A minibinder against an actinomycete ABC transporter substrate-binding protein

The starting design was a helical minibinder of 74 residues, which sat with its third and fourth helices against an ABC transporter substrate-binding protein from Actinomycetes. All the structures and binding outcomes here were computed, and none was tested by experiment.

The target sequence was: MSIKVRAAGAGLAVLLALTACGSTGSDSVQEGSKTSTTADISEGVQPDPAAVALLPQSVKDKGELSVAMDLHYPPTTFLAEDNTTAIGLNPDISRLVAKKLGLKLKFVDTKFDTIVPGLDGGRFDFTATTMSKTEDRLKVLDMIDYFRAGNSVAAAAGNPLNLTVETLCGKNIAVTQGSTGQLLRLPALNEQTCTSKGQPAINAVTLPNIQDALVQLHSKRIDGILYDTTSLGWAEKQQPGSFTILGRVNVGSSDLTAVGLKKGSPLTPAFQKALQSVLETPEYKESLETWGLGSGAITDAKLN

The starting binder was: QKSVSFDKLYEVAQGLTVKQIIDIAVERLGIEYLRDKLLSVAADFSDEEAIRILARSLYNNFIDVAEYIVKKYG

Modelled complex:
Amino acid sequence: MSIKVRAAGAGLAVLLALTACGSTGSDSVQEGSKTSTTADISEGVQPDPAAVALLPQSVKDKGELSVAMDLHYPPTTFLAEDNTTAIGLNPDISRLVAKKLGLKLKFVDTKFDTIVPGLDGGRFDFTATTMSKTEDRLKVLDMIDYFRAGNSVAAAAGNPLNLTVETLCGKNIAVTQGSTGQLLRLPALNEQTCTSKGQPAINAVTLPNIQDALVQLHSKRIDGILYDTTSLGWAEKQQPGSFTILGRVNVGSSDLTAVGLKKGSPLTPAFQKALQSVLETPEYKESLETWGLGSGAITDAKLN
Amino acid sequence: QKSVSFDKLYEVAQGLTVKQIIDIAVERLGIEYLRDKLLSVAADFSDEEAIRILARSLYNNFIDVAEYIVKKYG
């Protein structure tokens, strides 16, 4: 009937990468390594006095921020194997901001489609859940940039065809059925790098999910995959060297994701200052690398 | 093979905005939840470039939507 939930929800097809890395809640994996990837990177981080000075007194008095997250999207936003601890890029960023503000942090597990109404209704103070900026969201939220999700191209392990994101002409490149990759990103990449230059068009191969695409890439039935940078980065982290990430595509350069607060929140000036401070820490880059997202780093916490 | 040519689709699409083309596509494909992300990606291009790319995509991937556009707006 309707072709719903297939694109973004299929970013959770990366659950297949989690399946490849995980056991069924058993702690049968080697000790130490997993503990270090779930460590609280904010532990030694000090407040930023300039950010603290901007806090409303009522927030200082409460001493705590609440953050809404949809905890079902590794590697950005999910639960540890204990099924209670929030881990990923977004919990890391939220803990860092809370430290920069000198505040405690409370996580509120919230379905994505209820987050914006919840912010507007004051049920929690902010969201950090890899939320794209949209016209409708900007009408009701203050949004501050912190990460560039974007899309990347993957090639087979070792990149035996010596491909780059600019040299895919005539190649078989997978996209997910009903995704922005199928509708616009791969067509745009093809126009920019191939057909506008008189080169053979990229052959789009439409597949239902990333797991099928990875299987076909491994068997060399396709030459590459265009997909979410976050999901490719995590899949490669879970199985290092199983494929090669060629790099980010220049299509969707405005694919910055942002923290959301209720529009006009008195917290926004302090939050923006704290988030800018976070972007300047080594812990920000460390978190990105931990989750396989290093290419998504930005330098400006722009308020939109 | 196809009931419309790319050239005819592109001619008709040039009379529409990027937003109109995206709105038509996502509504007919049942993927309206992608509308704003598609608009964001399209904003990387001039309107003329975005329209050409979208027309090519619809022609190659979603011929029924391309046929609808030509029939209704041609």

At the centre of the interface, binder Leu38, Val41, Ile53 and Leu54 gathered around a helical stretch of the target carrying Thr180, Leu183, Leu184, Pro187 and Ala188. Two binder loop residues, Phe45 and Phe62, flanked this largely hydrophobic patch. Binder Ser57 hydrogen-bonded to the backbone of target Leu183, binder Arg52 formed a salt bridge with target Glu191, and binder Asp44 reached the target loop around Ser253.

The first candidate carried Tyr33→His and Leu34→Lys in helix 3, and following these mutations the complex showed improved predicted binding. Tyr33 had rested against target Lys4, whereas histidine found no steady partner. Leu34 had touched target Ser179 and Thr180, and lysine lay against Gly178 instead. Nearby, binder Asp36 gained a salt bridge with target Arg137. Polar residues may have suited this edge, though neither mutation could be credited alone. Both were kept, and this design became the current lead.

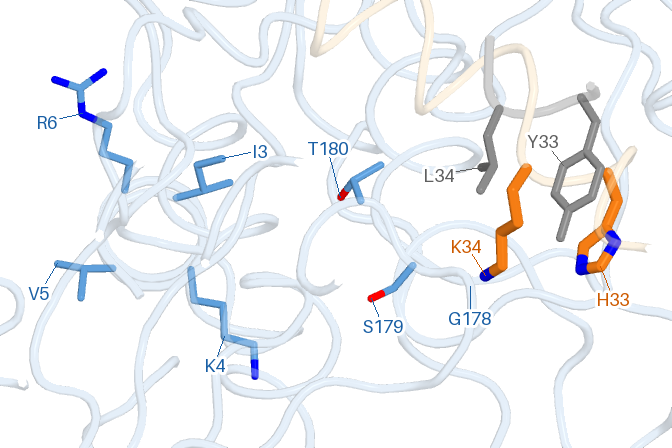
Tyr33→His and Leu34→Lys near target Lys4, Gly178, Ser179 and Thr180, with old side chains in gray, new ones in orange and target residues in blue. Here and below, any dashes link polar atoms that lie close in one sampled model; the discussion ignores those that don't recur across predictions.

Ala42→Gly and Phe62→His in the binder greatly weakened predicted binding. Ala42, in helix 3, had just brushed target Leu184, while Phe62 had covered target Gln182 and Leu183. The candidate could not be placed reliably on the target, so its new contacts were unknown. Glycine may have loosened the helix, and histidine may have been too polar a neighbour for leucine.

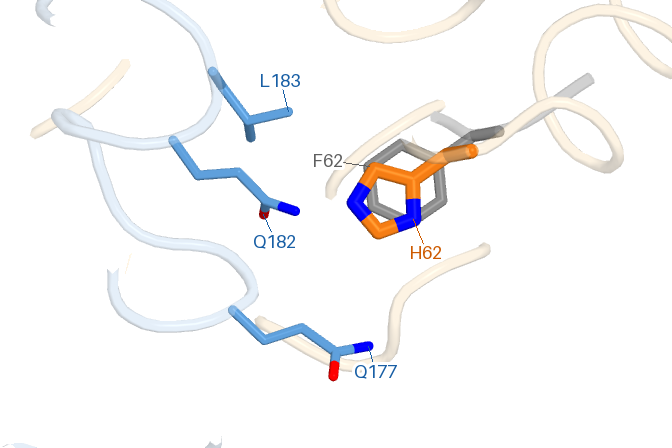
Phe62→His with target Gln177, Gln182 and Leu183.

Swapped into the current lead, Ile31→Leu severely impaired modelled binding. This residue lay in the loop before helix 3, and both side chains touched target Gly178. The contacts did not explain so large a loss.

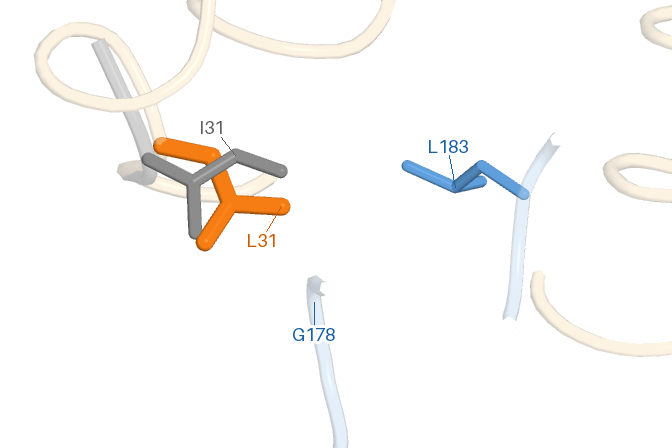
Ile31→Leu with target Gly178 and Leu183.

Ala13→Leu made predicted binding stronger. Neither residue, back in helix 1, had steady contact with the target, so the effect was presumably indirect, perhaps through fuller packing within the binder. Binder Ile31 now reached target Leu183, and binder Asp44 bonded to the backbone of target Ser253, although the salt bridge to target Arg137 disappeared. Leu13 was carried forward.

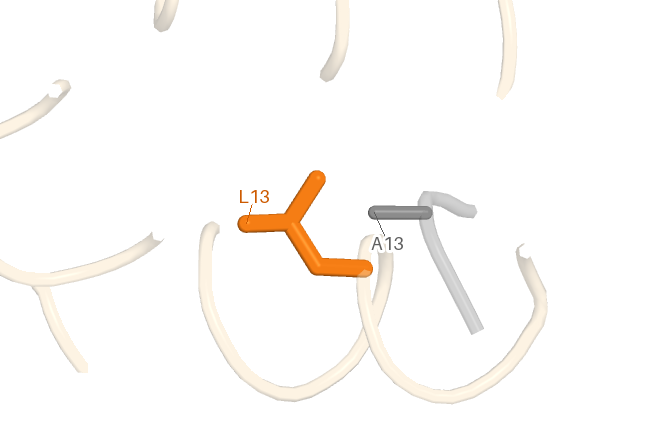
Ala13→Leu, with no target residue near enough to be drawn.

Relative to the current lead, Glu49→Lys and Asn60→Asp gave a better predicted binder. Both were in helix 4, and position 60 had no steady target contact before or after. Glu49 had none either, but lysine, a long hydrogen-bond donor, reached the backbone of target Val251. Binder Asp36 also recovered its bridge to target Arg137. The new backbone bond was a plausible contributor, though the mutations were never separated. Both joined the current lead.

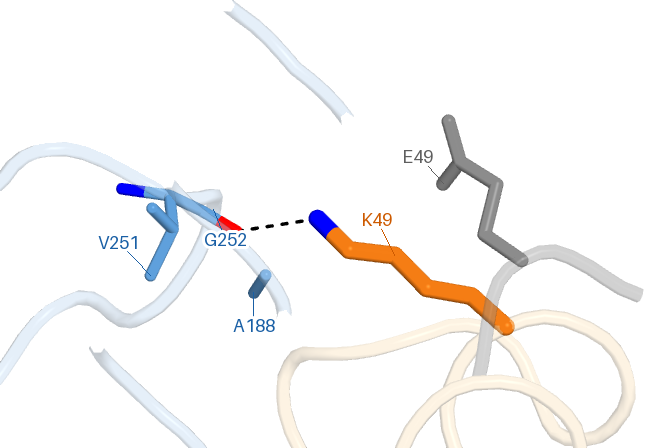
Glu49→Lys with target Ala188, Val251 and Gly252.

Following Ser40→Glu and Val41→Gln in helix 3, the complex showed badly impaired predicted binding. Ser40 had hydrogen-bonded to the backbone of target Lys133, and glutamate exchanged that for contact with target Ser132. Val41 had nestled against target Thr180 and Leu184, whereas glutamine bonded to Thr180 and leaned on Arg185. The new polar bond apparently could not repay the lost backbone bond and hydrophobic contact.

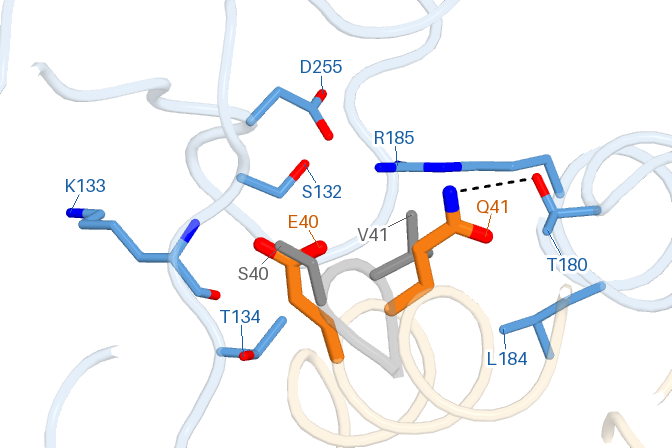
Ser40→Glu and Val41→Gln with target Ser132, Lys133, Thr180, Leu184 and Arg185.

Arg35→Asn and Leu38→Tyr, also in helix 3, sharply weakened computed binding. In the current lead, Arg35 formed a salt bridge with target Asp136, and Leu38 fitted against target Thr180 and Leu184. No trustworthy arrangement of the new complex emerged. Asparagine removed the charge, and tyrosine may have been too bulky for the central patch.

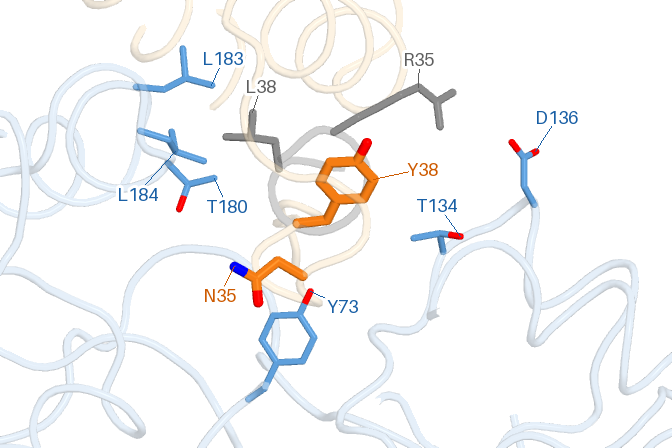
Arg35→Asn and Leu38→Tyr with target Asp136, Thr180, Leu183 and Leu184.

Introduced into the current lead, Ser40→Glu and Phe45→Leu greatly impaired predicted binding. Glutamate hydrogen-bonded to target Ser132 in place of serine's bond to the Lys133 backbone. The Phe45 ring had spanned target Ala188, Val251 and Gly252, while the smaller leucine only grazed Val251. Either loss could have mattered.

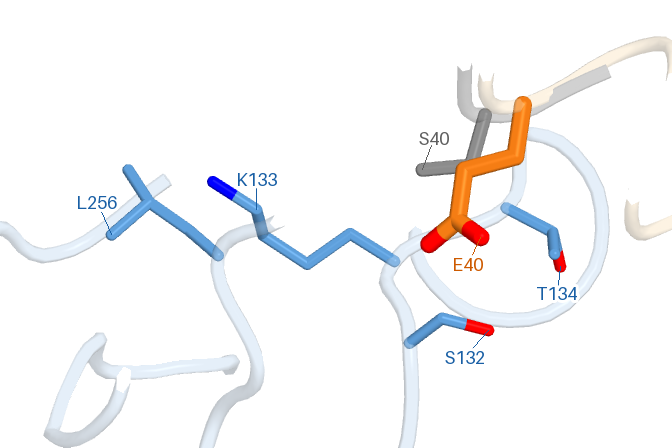
Ser40→Glu with target Ser132, Lys133, Thr134 and Leu256.

Ser57→Leu and Phe62→Met made modelled binding much weaker. In helix 4, the new leucine touched target Leu183 and Pro187, but it had no hydroxyl to preserve serine's bond to the Leu183 backbone. Methionine kept the ring's contact with target Leu183 and lost Gln182. The salt bridges to target Asp136 and Arg137 went too. Extra hydrophobic bulk seemed a poor exchange for these more specific contacts.

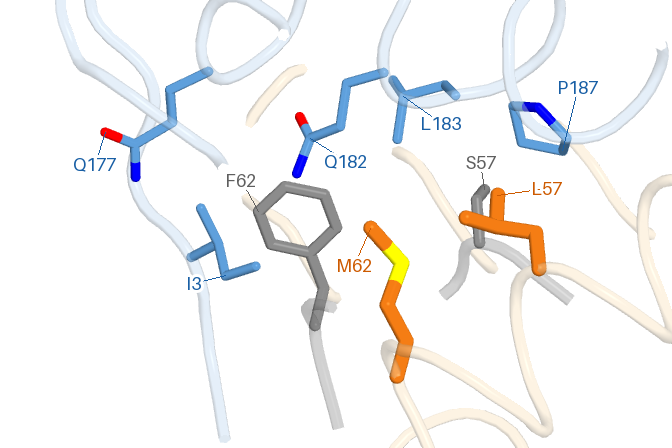
Ser57→Leu and Phe62→Met with target Gln182, Leu183 and Pro187.

Compared with the current lead, Ile31→Leu and Leu38→Met gave a roughly equivalent predicted binder. Position 31 still touched target Gly178, and methionine added target Leu183 to the Thr180 and Leu184 contacts of Leu38. The binder shifted, losing its bridges to target Asp136 and Arg137. Flexible methionine might have offset the earlier cost of Leu31, but the lead had also changed since that test. Neither mutation was kept.

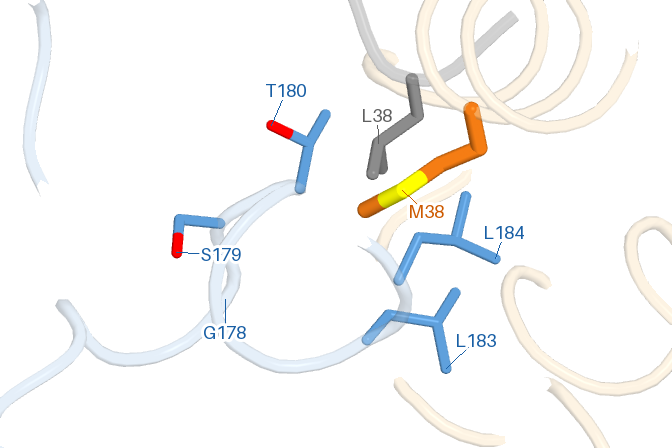
Leu38→Met with target Thr180, Leu183 and Leu184.

After Ser40→Gly and Leu54→Ile, the complex showed impaired predicted binding. Glycine gave up serine's bond to the target backbone and only skimmed Lys133 and Thr134. In helix 4, isoleucine met target Leu184 as leucine had. The missing hydroxyl was the more visible change, although both replacements also tend to be less comfortable in helices.

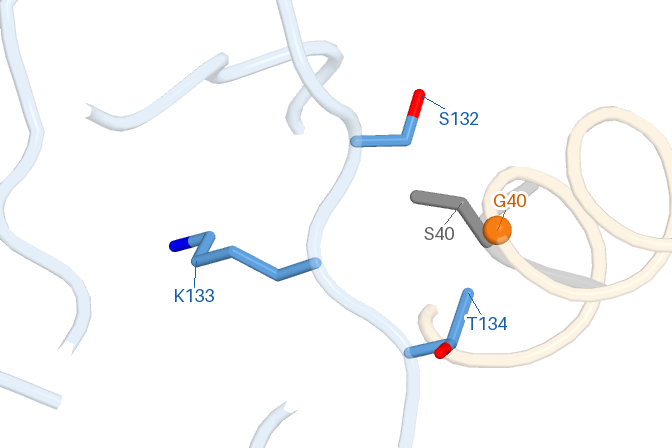
Ser40→Gly with target Ser132, Lys133 and Thr134.

Leu39→Lys and Ser40→Phe in helix 3 weakened computed binding. Leu39 had lightly touched target Thr134, and lysine made no lasting contact. Phenylalanine lay against target Lys133 and Asp255 but could not supply serine's hydrogen bond. Binder Lys19 gained a salt bridge with target Glu135, while those to Asp136 and Arg137 were lost. The added contacts apparently fell short of what they replaced.

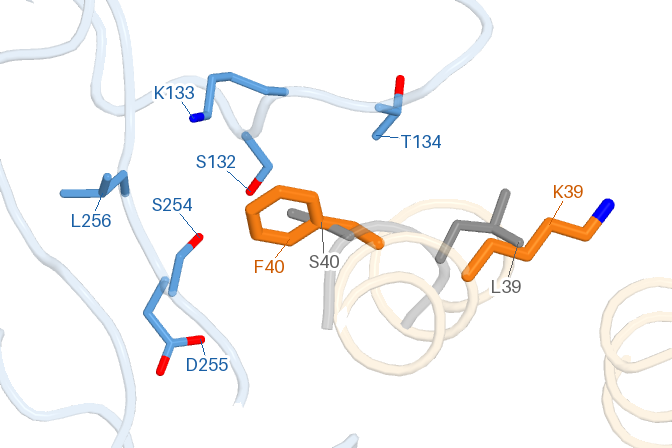
Leu39→Lys and Ser40→Phe with target Lys133, Thr134 and Asp255.

Placed in the current lead, Lys37→His and Asp44→Asn impaired predicted binding. Both were in helix 3. Histidine settled against target Thr180, which lysine had scarcely reached. Asp44 had bonded to both the backbone and the side chain of target Ser254, and asparagine kept only the backbone bond. A carboxylate may have suited that loop better than an amide, though histidine could have shared the blame.

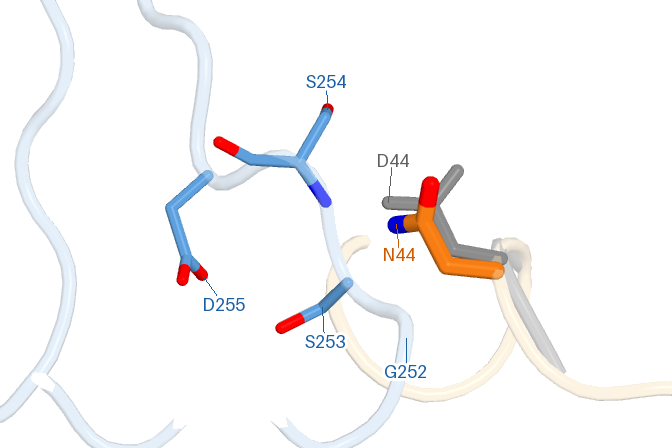
Asp44→Asn with target Gly252, Ser253, Ser254 and Asp255.

Leu29→Ala and Ile53→Asp made predicted binding far weaker. Leu29, in helix 2, had made only glancing contact with target Leu183, but Ile53, in helix 4, had lain across target Leu184, Pro187, Ala188 and Glu191. The candidate found no dependable position on the target. Aspartate would have put a negative charge on hydrophobic surface and beside a glutamate, a likely penalty, while alanine may have left a gap within the binder.

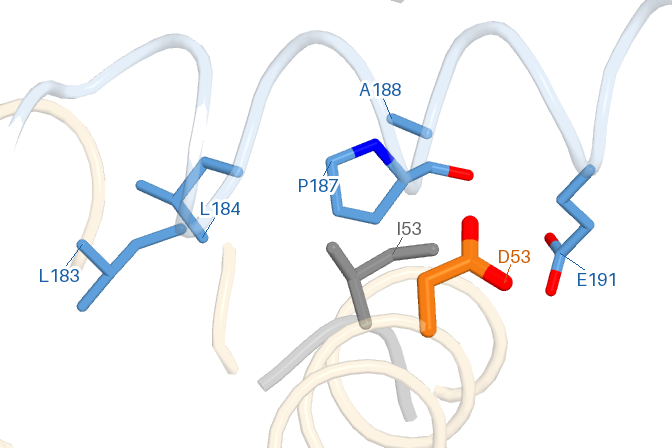
Ile53→Asp, laid onto the earlier design's pose, with target Leu184, Pro187, Ala188 and Glu191.

Relative to the current lead, Asn61→His and Phe62→Tyr gave a binder predicted to be about as good. At the end of helix 4, histidine met target Gln182 more fully than asparagine had. Tyrosine kept the ring's contacts with target Gln182 and Leu183, and added hydrogen bonds to Gln177, Gln182 and the Gly178 backbone. However, the binder moved and lost its bridges to target Asp136 and Arg137, so gains and losses may have cancelled. The current lead stayed.

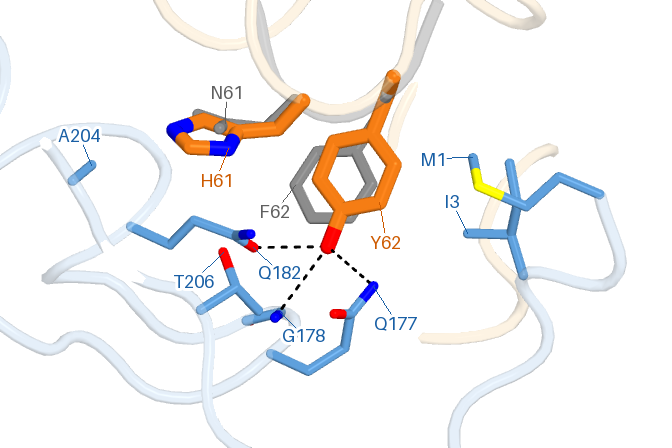
Asn61→His and Phe62→Tyr with target Gln177, Gly178 and Gln182.

Following Asp44→Tyr and Phe62→Tyr, the complex showed poorer modelled binding. Tyr62 again bonded to target Gln182 and the Gly178 backbone. Tyr44 spread over target Gly252, Ser253 and Ser254, keeping a bond to the Ser254 side chain but losing aspartate's bond to its backbone. Binder Lys49 also let go of target Val251. Since Tyr62 had been tolerated alongside His61, position 44 was the likelier cause.

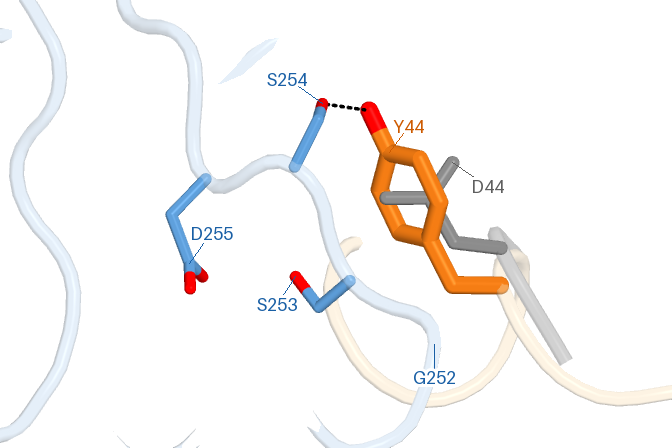
Asp44→Tyr with target Gly252, Ser253, Ser254 and Asp255.

Ala42→Phe in helix 3 greatly weakened predicted binding. Alanine's methyl group had only just reached target Leu184, and with the ring in its place no reliable complex was obtained. There was probably too little room for so large a side chain.

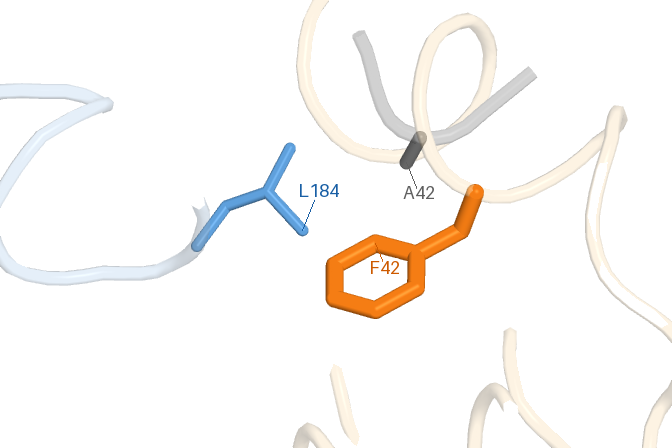
Ala42→Phe with target Leu184.

The best design overall therefore carried Ala13→Leu, Tyr33→His, Leu34→Lys, Glu49→Lys and Asn60→Asp. Its predicted binding was far better than that of the starting design, and its interface was modelled with confidence.

Its sequence was: QKSVSFDKLYEVLQGLTVKQIIDIAVERLGIEHKRDKLLSVAADFSDEKAIRILARSLYDNFIDVAEYIVKKYG

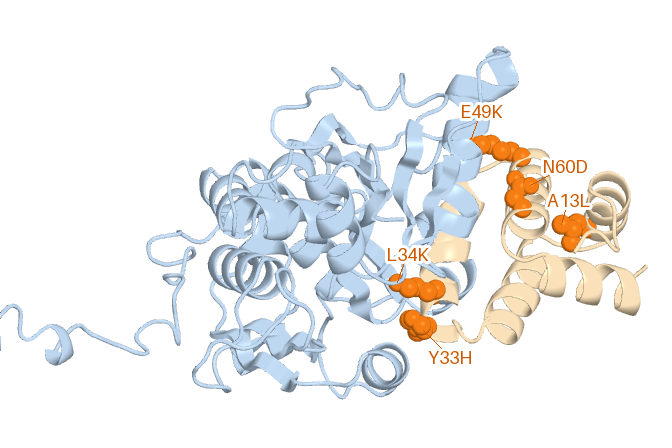
The whole final complex, with the target in pale blue, the binder in pale orange and the side chains that differ from the start as orange spheres.

What, then, did this target want from a binder? The predictions favored a closely fitted aliphatic centre, with binder Leu38, Val41, Ile53 and Leu54 around target Leu184 and a small alanine at position 42. On the flanks they favored aromatic rings, binder Phe45 against target Val251 and binder Phe62, or perhaps tyrosine, against target Gln182 and Leu183.

Around that centre, they favored side chains that hydrogen-bonded to the target's backbone: binder Ser40 to Lys133, Asp44 to Ser254, Lys49 to Val251 and Ser57 to Leu183. Complementary charges completed the rim, with binder Arg35, Asp36 and Arg52 facing target Asp136, Arg137 and Glu191 respectively. Leucine at binder position 13 helped without steady target contact.

The predictions argued against charged, polar or bulky aromatic residues in the centre, against glycine in helix 3, and against trading a short side chain's backbone bond for more surface contact. Most of those warnings came from paired mutations, so they were firmer as a pattern than as verdicts on single residues.